# Questions and answers on a minibinder for a Gnk2-homologous domain

The target is the Gnk2-homologous domain-containing protein from *Linum trigynum*; the sequence shown may be one domain of it.

Target sequence: MSSSSSSSPRTAVLVVMIMPLIAIHYSTSPAAAQEIKFRCNALSFPLDDHRRVCAYHLLDHLLGWTDPVPVGEFYDTYDCDKGKHTVYGHRKRDDGDAAAACLAKAKDILQKKQCDGRMGGMAWGEGCYMRFEIYPLEDDDDYSD

Starting binder sequence: MKLEENEVALYDKEKDKIIAKGKPKNVFSDVDDDEKILQLKGSPKETKIPRKDVSNYELYYNGELVKL

Backbone model:
Amino acid sequence: MSSSSSSSPRTAVLVVMIMPLIAIHYSTSPAAAQEIKFRCNALSFPLDDHRRVCAYHLLDHLLGWTDPVPVGEFYDTYDCDKGKHTVYGHRKRDDGDAAAACLAKAKDILQKKQCDGRMGGMAWGEGCYMRFEIYPLEDDDDYSD
Amino acid sequence: MKLEENEVALYDKEKDKIIAKGKPKNVFSDVDDDEKILQLKGSPKETKIPRKDVSNYELYYNGELVKL
Repeated sequence: MSSSSSSSPRTAVLVVMIMPLIAIHYSTSPAAAQEIKFRCNALSFPLDDHRRVCAYHLLDHLLGWTDPVPVGEFYDTYDCDKGKHTVYGHRKRDDGDAAAACLAKAKDILQKKQCDGRMGGMAWGEGCYMRFEIYPLEDDDDYSD
Repeated sequence: MKLEENEVALYDKEKDKIIAKGKPKNVFSDVDDDEKILQLKGSPKETKIPRKDVSNYELYYNGELVKL
């Protein structure tokens, strides 16, 4: 009496189709991505300068500590080195979720992307504006008659 | 050199002199990083430094040389 069942074959075909579709979706960007404009400060912090961390703290404060991020115009500061160095911030945002997302993208440009390591910068889009600098931003002297 | 708090001074090496000094309003590179722009508070005038000329200048902020 012999037994011989070689079997089978079950799973040769189906896995292949899913992988290509995932890769295609991964590489396609939505057409609705918002453009954020920017200008970076001409100056850069030295590598490993701790003032970069102070700038990051200021940018976190400008983005907001509440959810949702407050609508409107805000100025803020953050002191480094016991006040020997101060970073200065300014942001505006309109109402709505799109403006909140715009502000988060502006922060990324200043902190992580195009202006990373710079001693300041300004980024803006529809409904949002964010700026930080190592020099004061709010100044009444610019409009004295 | 005496600088007030939060002042910049732009030094021109060829002329050996400070050619702009005061509190900054804007210190930017343009979008293509082809020139540096310094504007002081209280002045509508911008000092523009093409990238090819940057090595001739030094910028000081609070007495510290900062990289242009």

All structures here, and every gain, loss or lack of change in binding, are computed estimates, not measurements.

## Round 1

What happens with glycine in place of Pro24, in a binder loop?

Prediction: binding is greatly reduced, and the best design so far stays as it was. Pro24 rests against the target's Tyr135. With Gly24, the model no longer settles on a reliable placement of the binder. A likely reason is that glycine has no side chain to offer Tyr135.

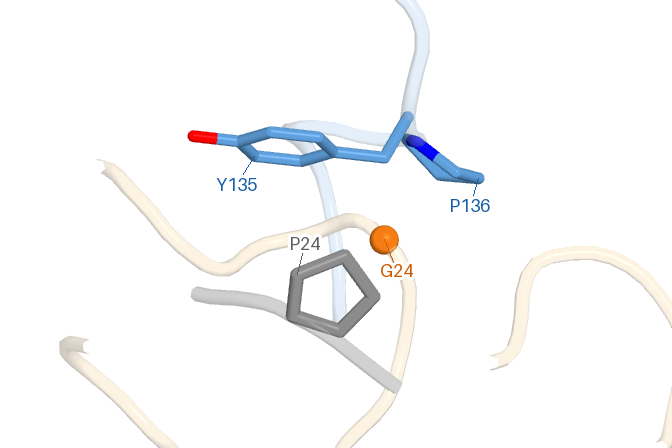
Glycine in place of Pro24, laid onto the earlier design's pose, near target residues Tyr135 and Pro136, with the old side chain gray, the new one orange and the target's residues blue. Only one of the repeated predictions is pictured each time, with dashes for its possible hydrogen bonds; the description keeps to bonds found in a majority of the models.

## Round 2

What does tryptophan in place of Phe28, on the binder's third strand, do?

Prediction: binding is essentially unchanged, so the substitution is not carried forward. Phe28 lies against the target's Arg39. Trp28 keeps that contact and also reaches the target's Met122 and Arg131, but the wider contact brings no predicted gain. Both side chains are large and aromatic, which may be why they rank alike.

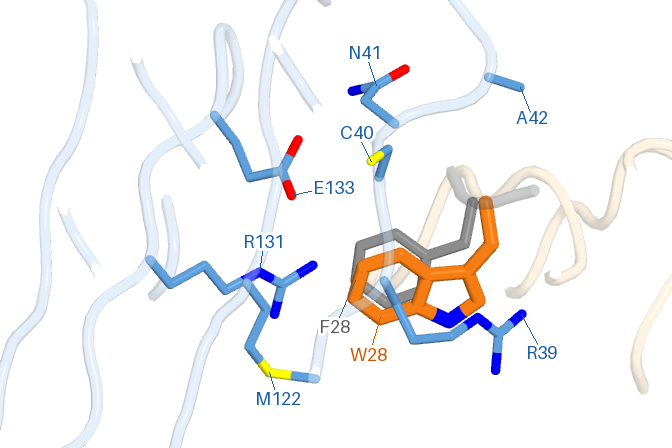
Tryptophan in place of Phe28, with target residues Arg39, Cys40, Asn41, Ala42, Met122, Arg131 and Glu133.

## Round 3

How does the binder respond to isoleucine in place of Val27, also on the third strand?

Prediction: affinity is higher, and this becomes the best design so far. Val27 sits against the target's Asn41, Leu43 and Tyr135, while its backbone hydrogen-bonds with Ala42 and Tyr135. Ile27 keeps every one of these contacts. The gain may come from isoleucine's slightly larger nonpolar side chain, though the contacts themselves show no difference.

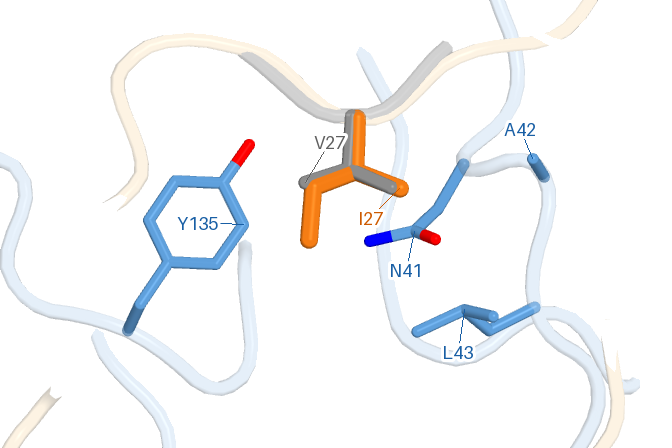
Isoleucine in place of Val27, with target residues Asn41, Ala42, Leu43 and Tyr135.

## Round 4

What if three substitutions come together: glutamate in place of Pro24, arginine in place of Lys36 and glutamine in place of Leu68?

Prediction: the trio is strongly harmful, and the best design so far is kept. Before the change, Pro24 touches the target's Tyr135, Lys36 touches Ala42 and Leu68 touches Leu43. Afterwards no dependable pose remains. Glutamate and glutamine put polar groups where nonpolar ones had been, which may contribute, but the round cannot say which substitution matters most.

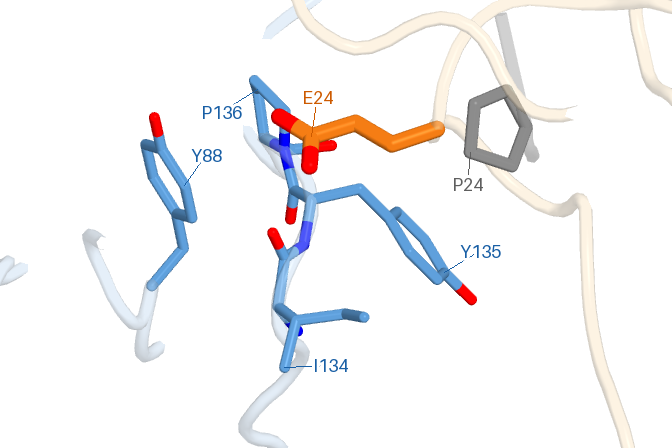
Glutamate in place of Pro24, laid onto the earlier design's pose, with target residues Tyr88, Ile134, Tyr135 and Pro136.

## Round 5

Can the binder take asparagine in place of Phe28 together with phenylalanine in place of Lys67, a loop residue?

Prediction: the pair is harmless but no improvement, so it is not adopted. Phe28's contact with the target's Arg39 gives way to light touches by Asn28 on Arg39, Cys40, Asn41, Ala42 and Met122. Phe67, like Lys67, has only a slight contact with Leu43, now extending to Ser44. Two effects might be cancelling, or neither may matter much; the pair cannot tell these apart.

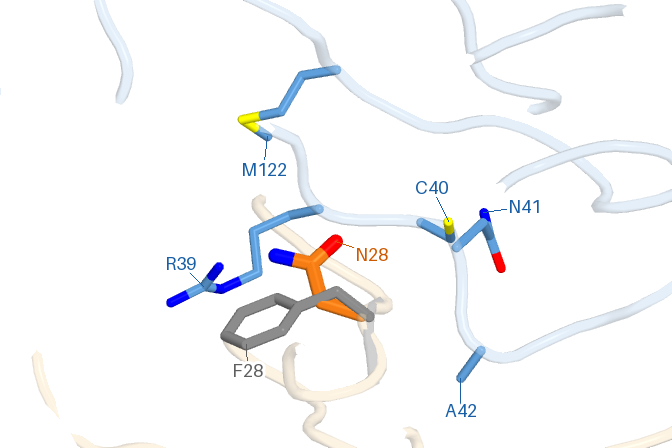
Asparagine in place of Phe28, with target residues Arg39, Cys40, Asn41, Ala42 and Met122.

## Round 6

What follows from lysine in place of Pro24, valine in place of Ile27 and phenylalanine in place of Tyr61, on the sixth strand?

Prediction: the binder is expected to bind far more weakly, and the best design so far stands. The earlier Tyr61 hydrogen-bonds through its side chain to the target's Ile134 backbone and lies against Ile134 and Tyr135. Phenylalanine lacks the hydroxyl needed for that bond, a plausible part of the loss. With three substitutions and no trustworthy pose, however, the blame cannot be divided.

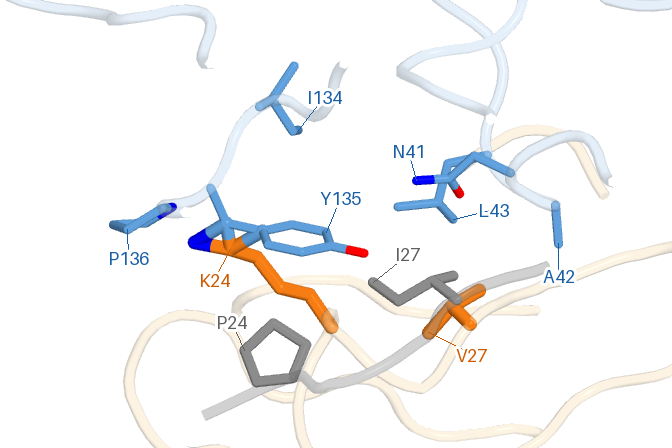
Valine in place of Ile27 and lysine in place of Pro24, with target residues Asn41, Ala42, Leu43, Ile134, Tyr135 and Pro136.

## Round 7

What does alanine in place of Leu68, at the binder's C-terminal end, change?

Prediction: binding is improved, and Ala68 is carried forward. Both the old leucine and the new alanine contact the target's Leu43, so the contacts do not explain the gain. They show only that a smaller nonpolar side chain can still meet Leu43 here.

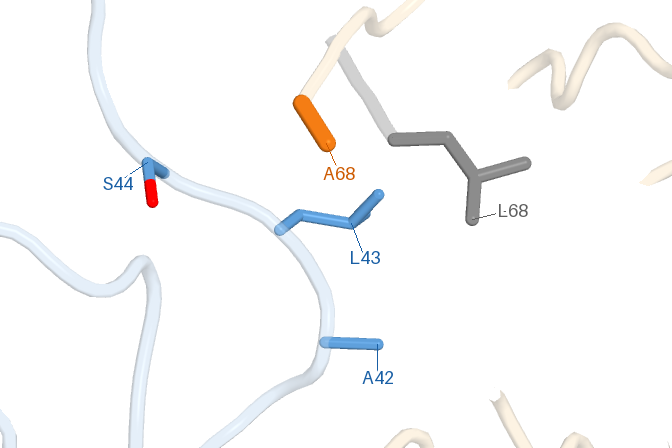
Alanine in place of Leu68, with target residues Ala42, Leu43 and Ser44.

## Round 8

How do tryptophan in place of Phe28, glutamate in place of Ser29 and arginine in place of Lys41 fare together?

Prediction: the design binds more tightly and becomes the best design so far. Trp28 stays against the target's Arg39, as Phe28 did. Glu29 keeps the strand's backbone hydrogen bond with Cys40, and adds contact with Ala42 and a salt bridge to Arg118. Lys41 had only grazed the target; Arg41 hydrogen-bonds to the backbone of Pro136, lies against Glu138 and forms salt bridges with Glu138 and Asp141. Asn26 loses a hydrogen bond to Arg39. The new pairings of opposite charge probably help, but the gain belongs to the set.

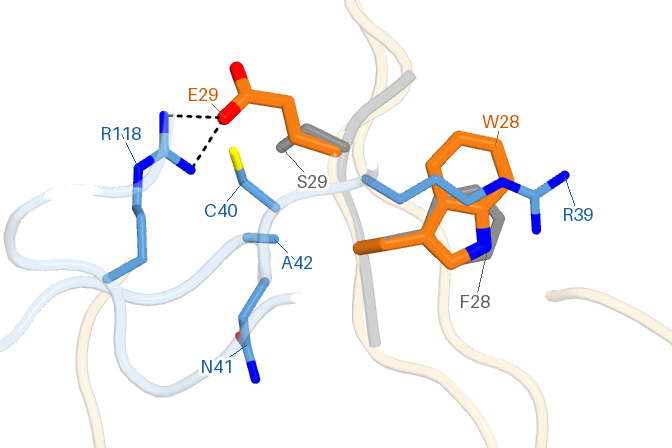
Glutamate in place of Ser29 and tryptophan in place of Phe28, with target residues Arg39, Cys40, Asn41, Ala42 and Arg118.

## Round 9

What does glutamate in place of Arg41, in a binder loop, do?

Prediction: affinity is lower, and Arg41 stays. Glu41 still lies against the target's Glu138, but now two negative charges face each other, and the salt bridges and the hydrogen bond to Pro136 are gone. Extra contacts from Trp28 to Cys40 and Gly121 do not make up for this. Charge repulsion is the likely reason.

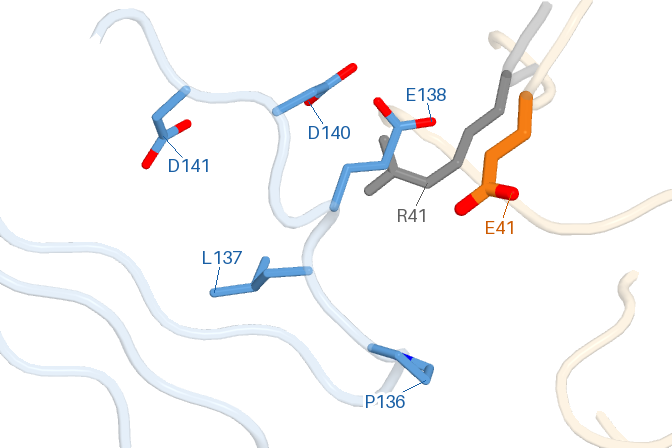
Glutamate in place of Arg41, with target residues Pro136, Leu137, Glu138, Asp140 and Asp141.

## Round 10

And histidine in place of the same Arg41?

Prediction: this substitution, too, is harmful, and the best design so far does not change. His41 keeps only a faint contact with the target's Glu138, losing arginine's salt bridges and its hydrogen bond to the Pro136 backbone. Histidine is shorter and less reliably charged, so it probably serves this acidic patch less well.

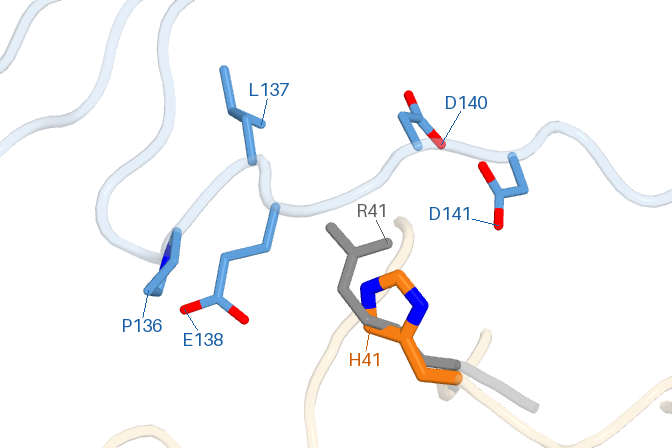
Histidine in place of Arg41, with target residues Pro136, Leu137, Glu138, Asp140 and Asp141.

## Round 11

What about isoleucine in place of Pro24?

Prediction: the binder binds more weakly, so Pro24 is retained. Ile24 still rests on the target's Tyr135, yet the surroundings change. Lys25 loses its backbone hydrogen bond to Arg131, and Ile27 gives up Asn41 and Tyr135 while gaining Ala42. Trp28 gains Cys40, and Lys36 comes near the like-charged Arg118. Nonpolar contact alone therefore seems not to be enough at position 24; the disturbed neighbors may account for the loss.

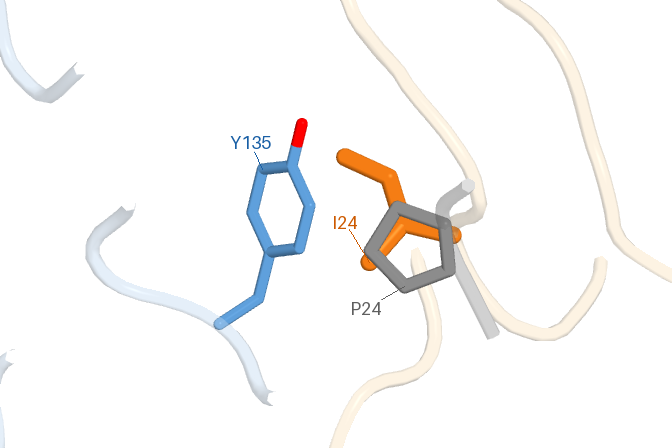
Isoleucine in place of Pro24, with target residue Tyr135.

## Round 12

Do glutamine in place of Glu29, aspartate in place of Glu64 and isoleucine in place of Val66 alter the outcome together?

Prediction: binding stays about level, and none of the three is adopted. Gln29 keeps the backbone hydrogen bond with the target's Cys40 and the contact with Ala42, but loses the salt bridge to Arg118, as expected without a charge. Asp64 gives up a slight touch on His85. Ile66 adds Met119 to Val66's contact with Leu43, while Leu59 lets go of Leu43 and Lys36 nears Arg118. Gains and losses may offset each other, but the set hides their separate sizes.

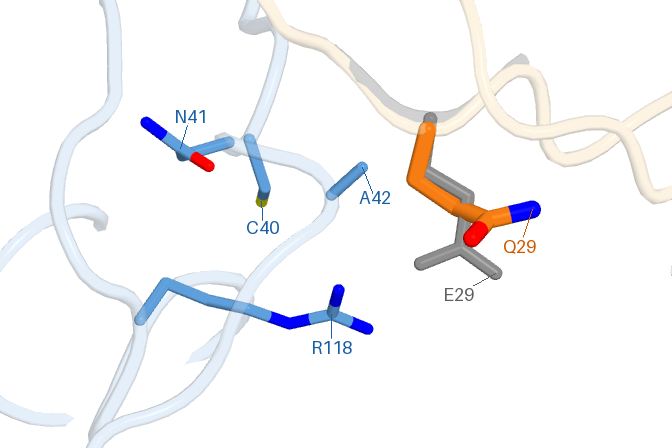
Glutamine in place of Glu29, with target residues Cys40, Asn41, Ala42 and Arg118.

## Round 13

What happens with aspartate in place of Trp28?

Prediction: binding is reduced by a large margin, and Trp28 remains. Its contact with the target's Arg39 disappears, and Asp28 sits near Glu133, which carries the same charge. That repulsion is a reasonable explanation, since uncharged asparagine was tolerated here in an earlier pair.

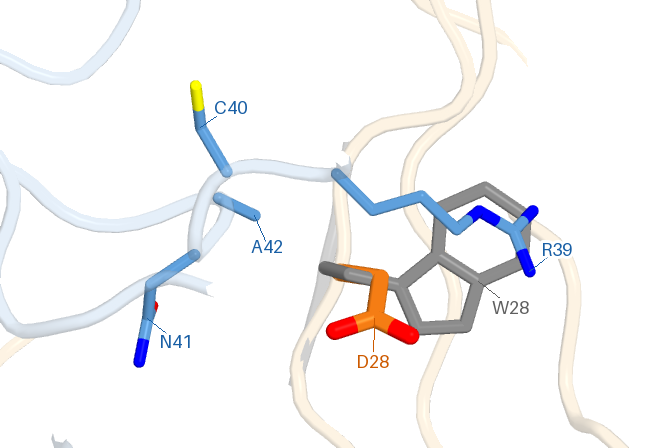
Aspartate in place of Trp28, with target residues Arg39, Cys40, Asn41 and Ala42.

## Round 14

What if valine returns in place of Ile27?

Prediction: affinity is lower, and Ile27 is kept. Val27 holds the same contacts with the target's Asn41, Ala42, Leu43 and Tyr135. The visible difference lies elsewhere: Arg41 loses its salt bridges with Glu138 and Asp141. Valine's smaller nonpolar side chain may matter, but the contacts do not show how position 27 would affect position 41.

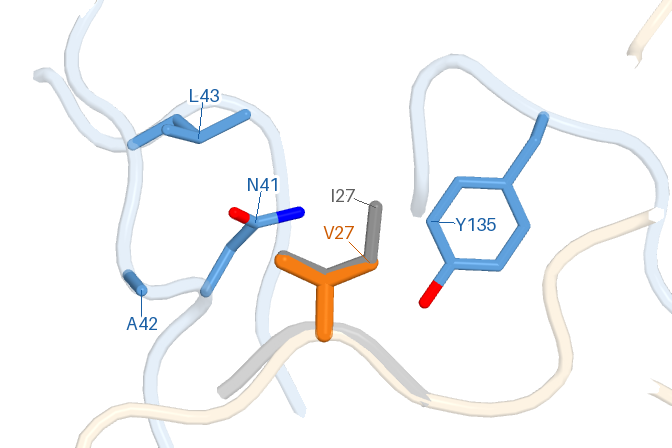
Valine in place of Ile27, with target residues Asn41, Ala42, Leu43 and Tyr135.

## Round 15

And valine in place of Ile27 combined with valine in place of Glu29?

Prediction: the pair is severely harmful, and the best design so far is untouched. No reliable pose emerges. Valine at position 27 alone costs less on the same design, so Val29 appears to add to the damage. Valine can neither pair with the target's Arg118 nor offer the polar group that glutamine retains, which may be why it fares badly.

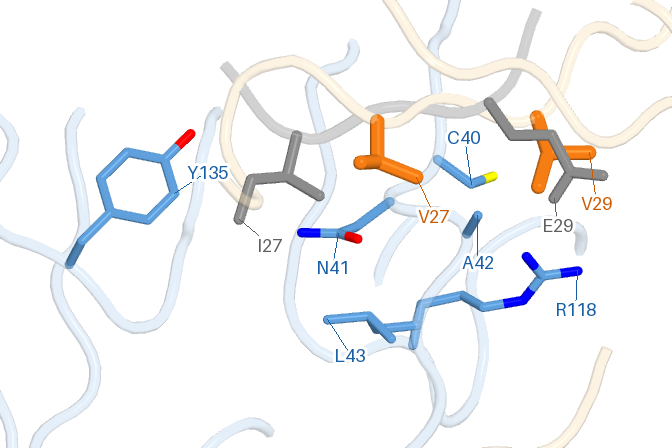
Valine in place of both Glu29 and Ile27, with target residues Cys40, Asn41, Ala42, Leu43, Arg118 and Tyr135.

## Round 16

How do asparagine in place of Asp33, in a loop, and valine in place of Leu59, on the sixth strand, perform together?

Prediction: binding is improved, and both substitutions are carried forward in the new best design so far. Residue 33 has no lasting contact with the target before or after. Val59 stays against the target's Leu43, as Leu59 did. Asn26 regains a hydrogen bond to Arg39, while Lys36 sits near the like-charged Arg118. These contacts do not clearly explain the gain, nor which substitution brings it.

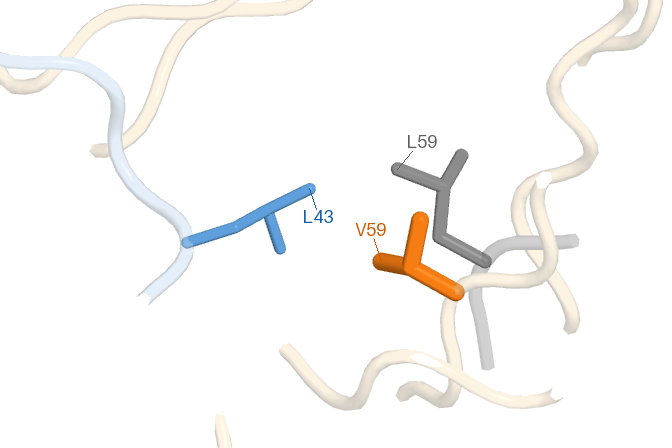
Valine in place of Leu59, with target residue Leu43.

## Round 17

In this newer design, what does valine in place of Ile27 do?

Prediction: it is neutral this time, and Ile27 stays. Val27 retains the contacts with the target's Asn41, Leu43 and Tyr135, including the backbone hydrogen bond to Tyr135. Arg41 no longer lies against Glu138, but loss of its salt bridge is not seen, unlike in the earlier test. That may be why the cost vanishes; the preference for isoleucine evidently depends on the rest of the design.

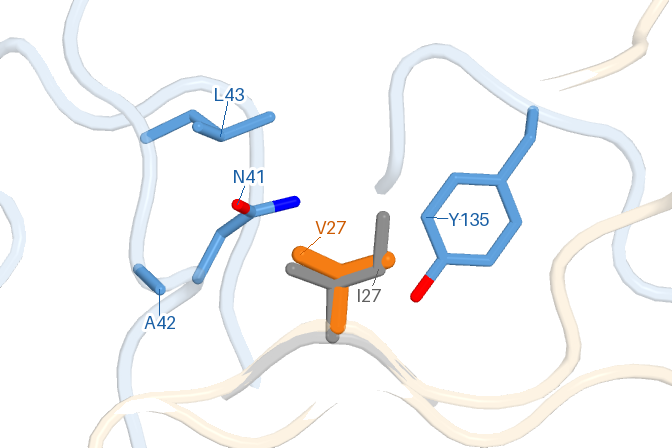
Valine in place of Ile27, with target residues Asn41, Ala42, Leu43 and Tyr135.

## Round 18

What do arginine in place of Asn26 and leucine in place of Ala68 do as a pair?

Prediction: the design binds much more weakly, and neither is adopted. Asn26 had hydrogen-bonded to the target's Arg39 and Arg131; Arg26 instead forms a salt bridge with Asp141. Leu68 contacts Leu43, where Ala68 had no steady contact. The whole pose shifts: Glu29 leaves Ala42, and Tyr61 trades Tyr135 for Met119. Ile27 gains Ala42, and Glu64 pairs with Arg51. Placing a positive charge close to two target arginines is a likely problem, though Leu68 may share in the loss.

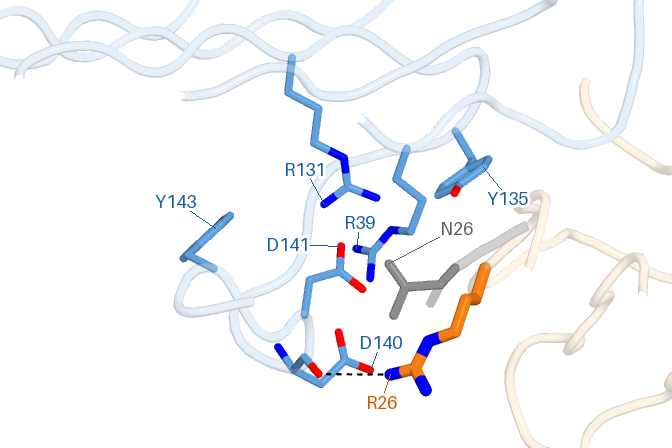
Arginine in place of Asn26, with target residues Arg39, Arg131, Tyr135, Asp140, Asp141 and Tyr143.

## Round 19

What results from glutamine in place of Pro24, alanine in place of Glu29 and tyrosine in place of Arg41?

Prediction: the trio is very harmful, and the best design so far holds. The model finds no dependable pose. Before the change, Pro24 meets the target's Tyr135 and Glu29 pairs with Arg118. Arg41 binds the Pro136 backbone, Glu138, Asp140 and Tyr143. Alanine and tyrosine lack the charges for those salt bridges, a probable factor, but the three effects cannot be separated.

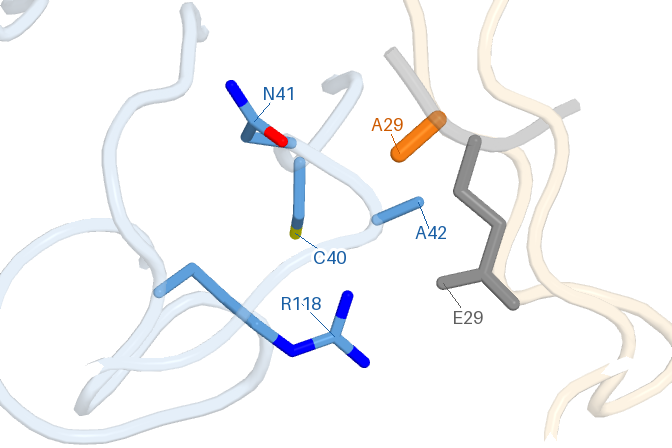
Alanine in place of Glu29, with target residues Cys40, Asn41, Ala42 and Arg118.

## What does this target want from a binder?

The overall best is the design from round 16, predicted to bind far more tightly than the start. It carries Ile27, Trp28, Glu29, Asn33, Arg41, Val59 and Ala68.

Final binder sequence: MKLEENEVALYDKEKDKIIAKGKPKNIWEDVDNDEKILQLRGSPKETKIPRKDVSNYEVYYNGELVKA

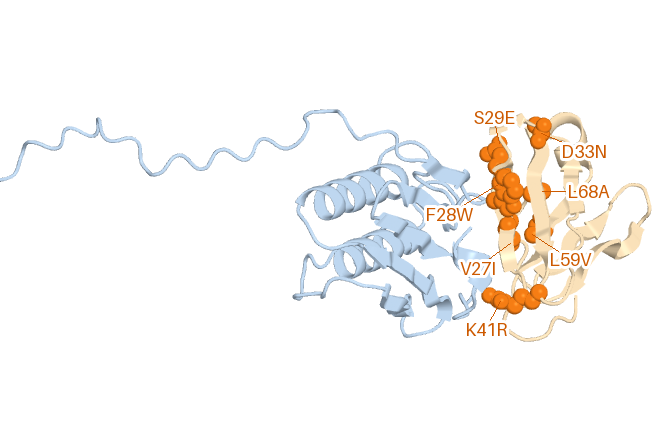
The whole final complex, with the target pale blue, the binder pale orange and the side chains that differ from the start shown as orange spheres.

The predictions favor proline at position 24, against the target's Tyr135. Glycine and isoleucine each do worse alone, and every group that replaces this proline also fails. Position 27 suits a nonpolar side chain facing Asn41, Leu43 and Tyr135; isoleucine is better than or equal to valine, depending on the design around it.

At position 28, beside Arg39, the large aromatics serve equally well when compared directly. Asparagine is tolerated in a pair, but a negative charge is best avoided. At position 29, glutamate can pair with Arg118. Glutamine passes within a neutral set, whereas valine appears costly.

Position 41 favors arginine, which suits the acidic stretch around Glu138, Asp140 and Asp141; glutamate and histidine are each worse there. Asparagine at position 26 bonds with Arg39 and Arg131, and adding positive charge beside them looks risky, though that was tried only in a pair. Tyr61 holds the Ile134 backbone, but its importance was never tested alone.

Near Leu43, small nonpolar side chains are enough: alanine at position 68 improves on leucine by itself, while valine at position 59 has been tested only alongside Asn33. The broad lesson is to match the target's charges with opposite ones, keep nonpolar contacts on Leu43 and Tyr135, and leave Pro24 in place.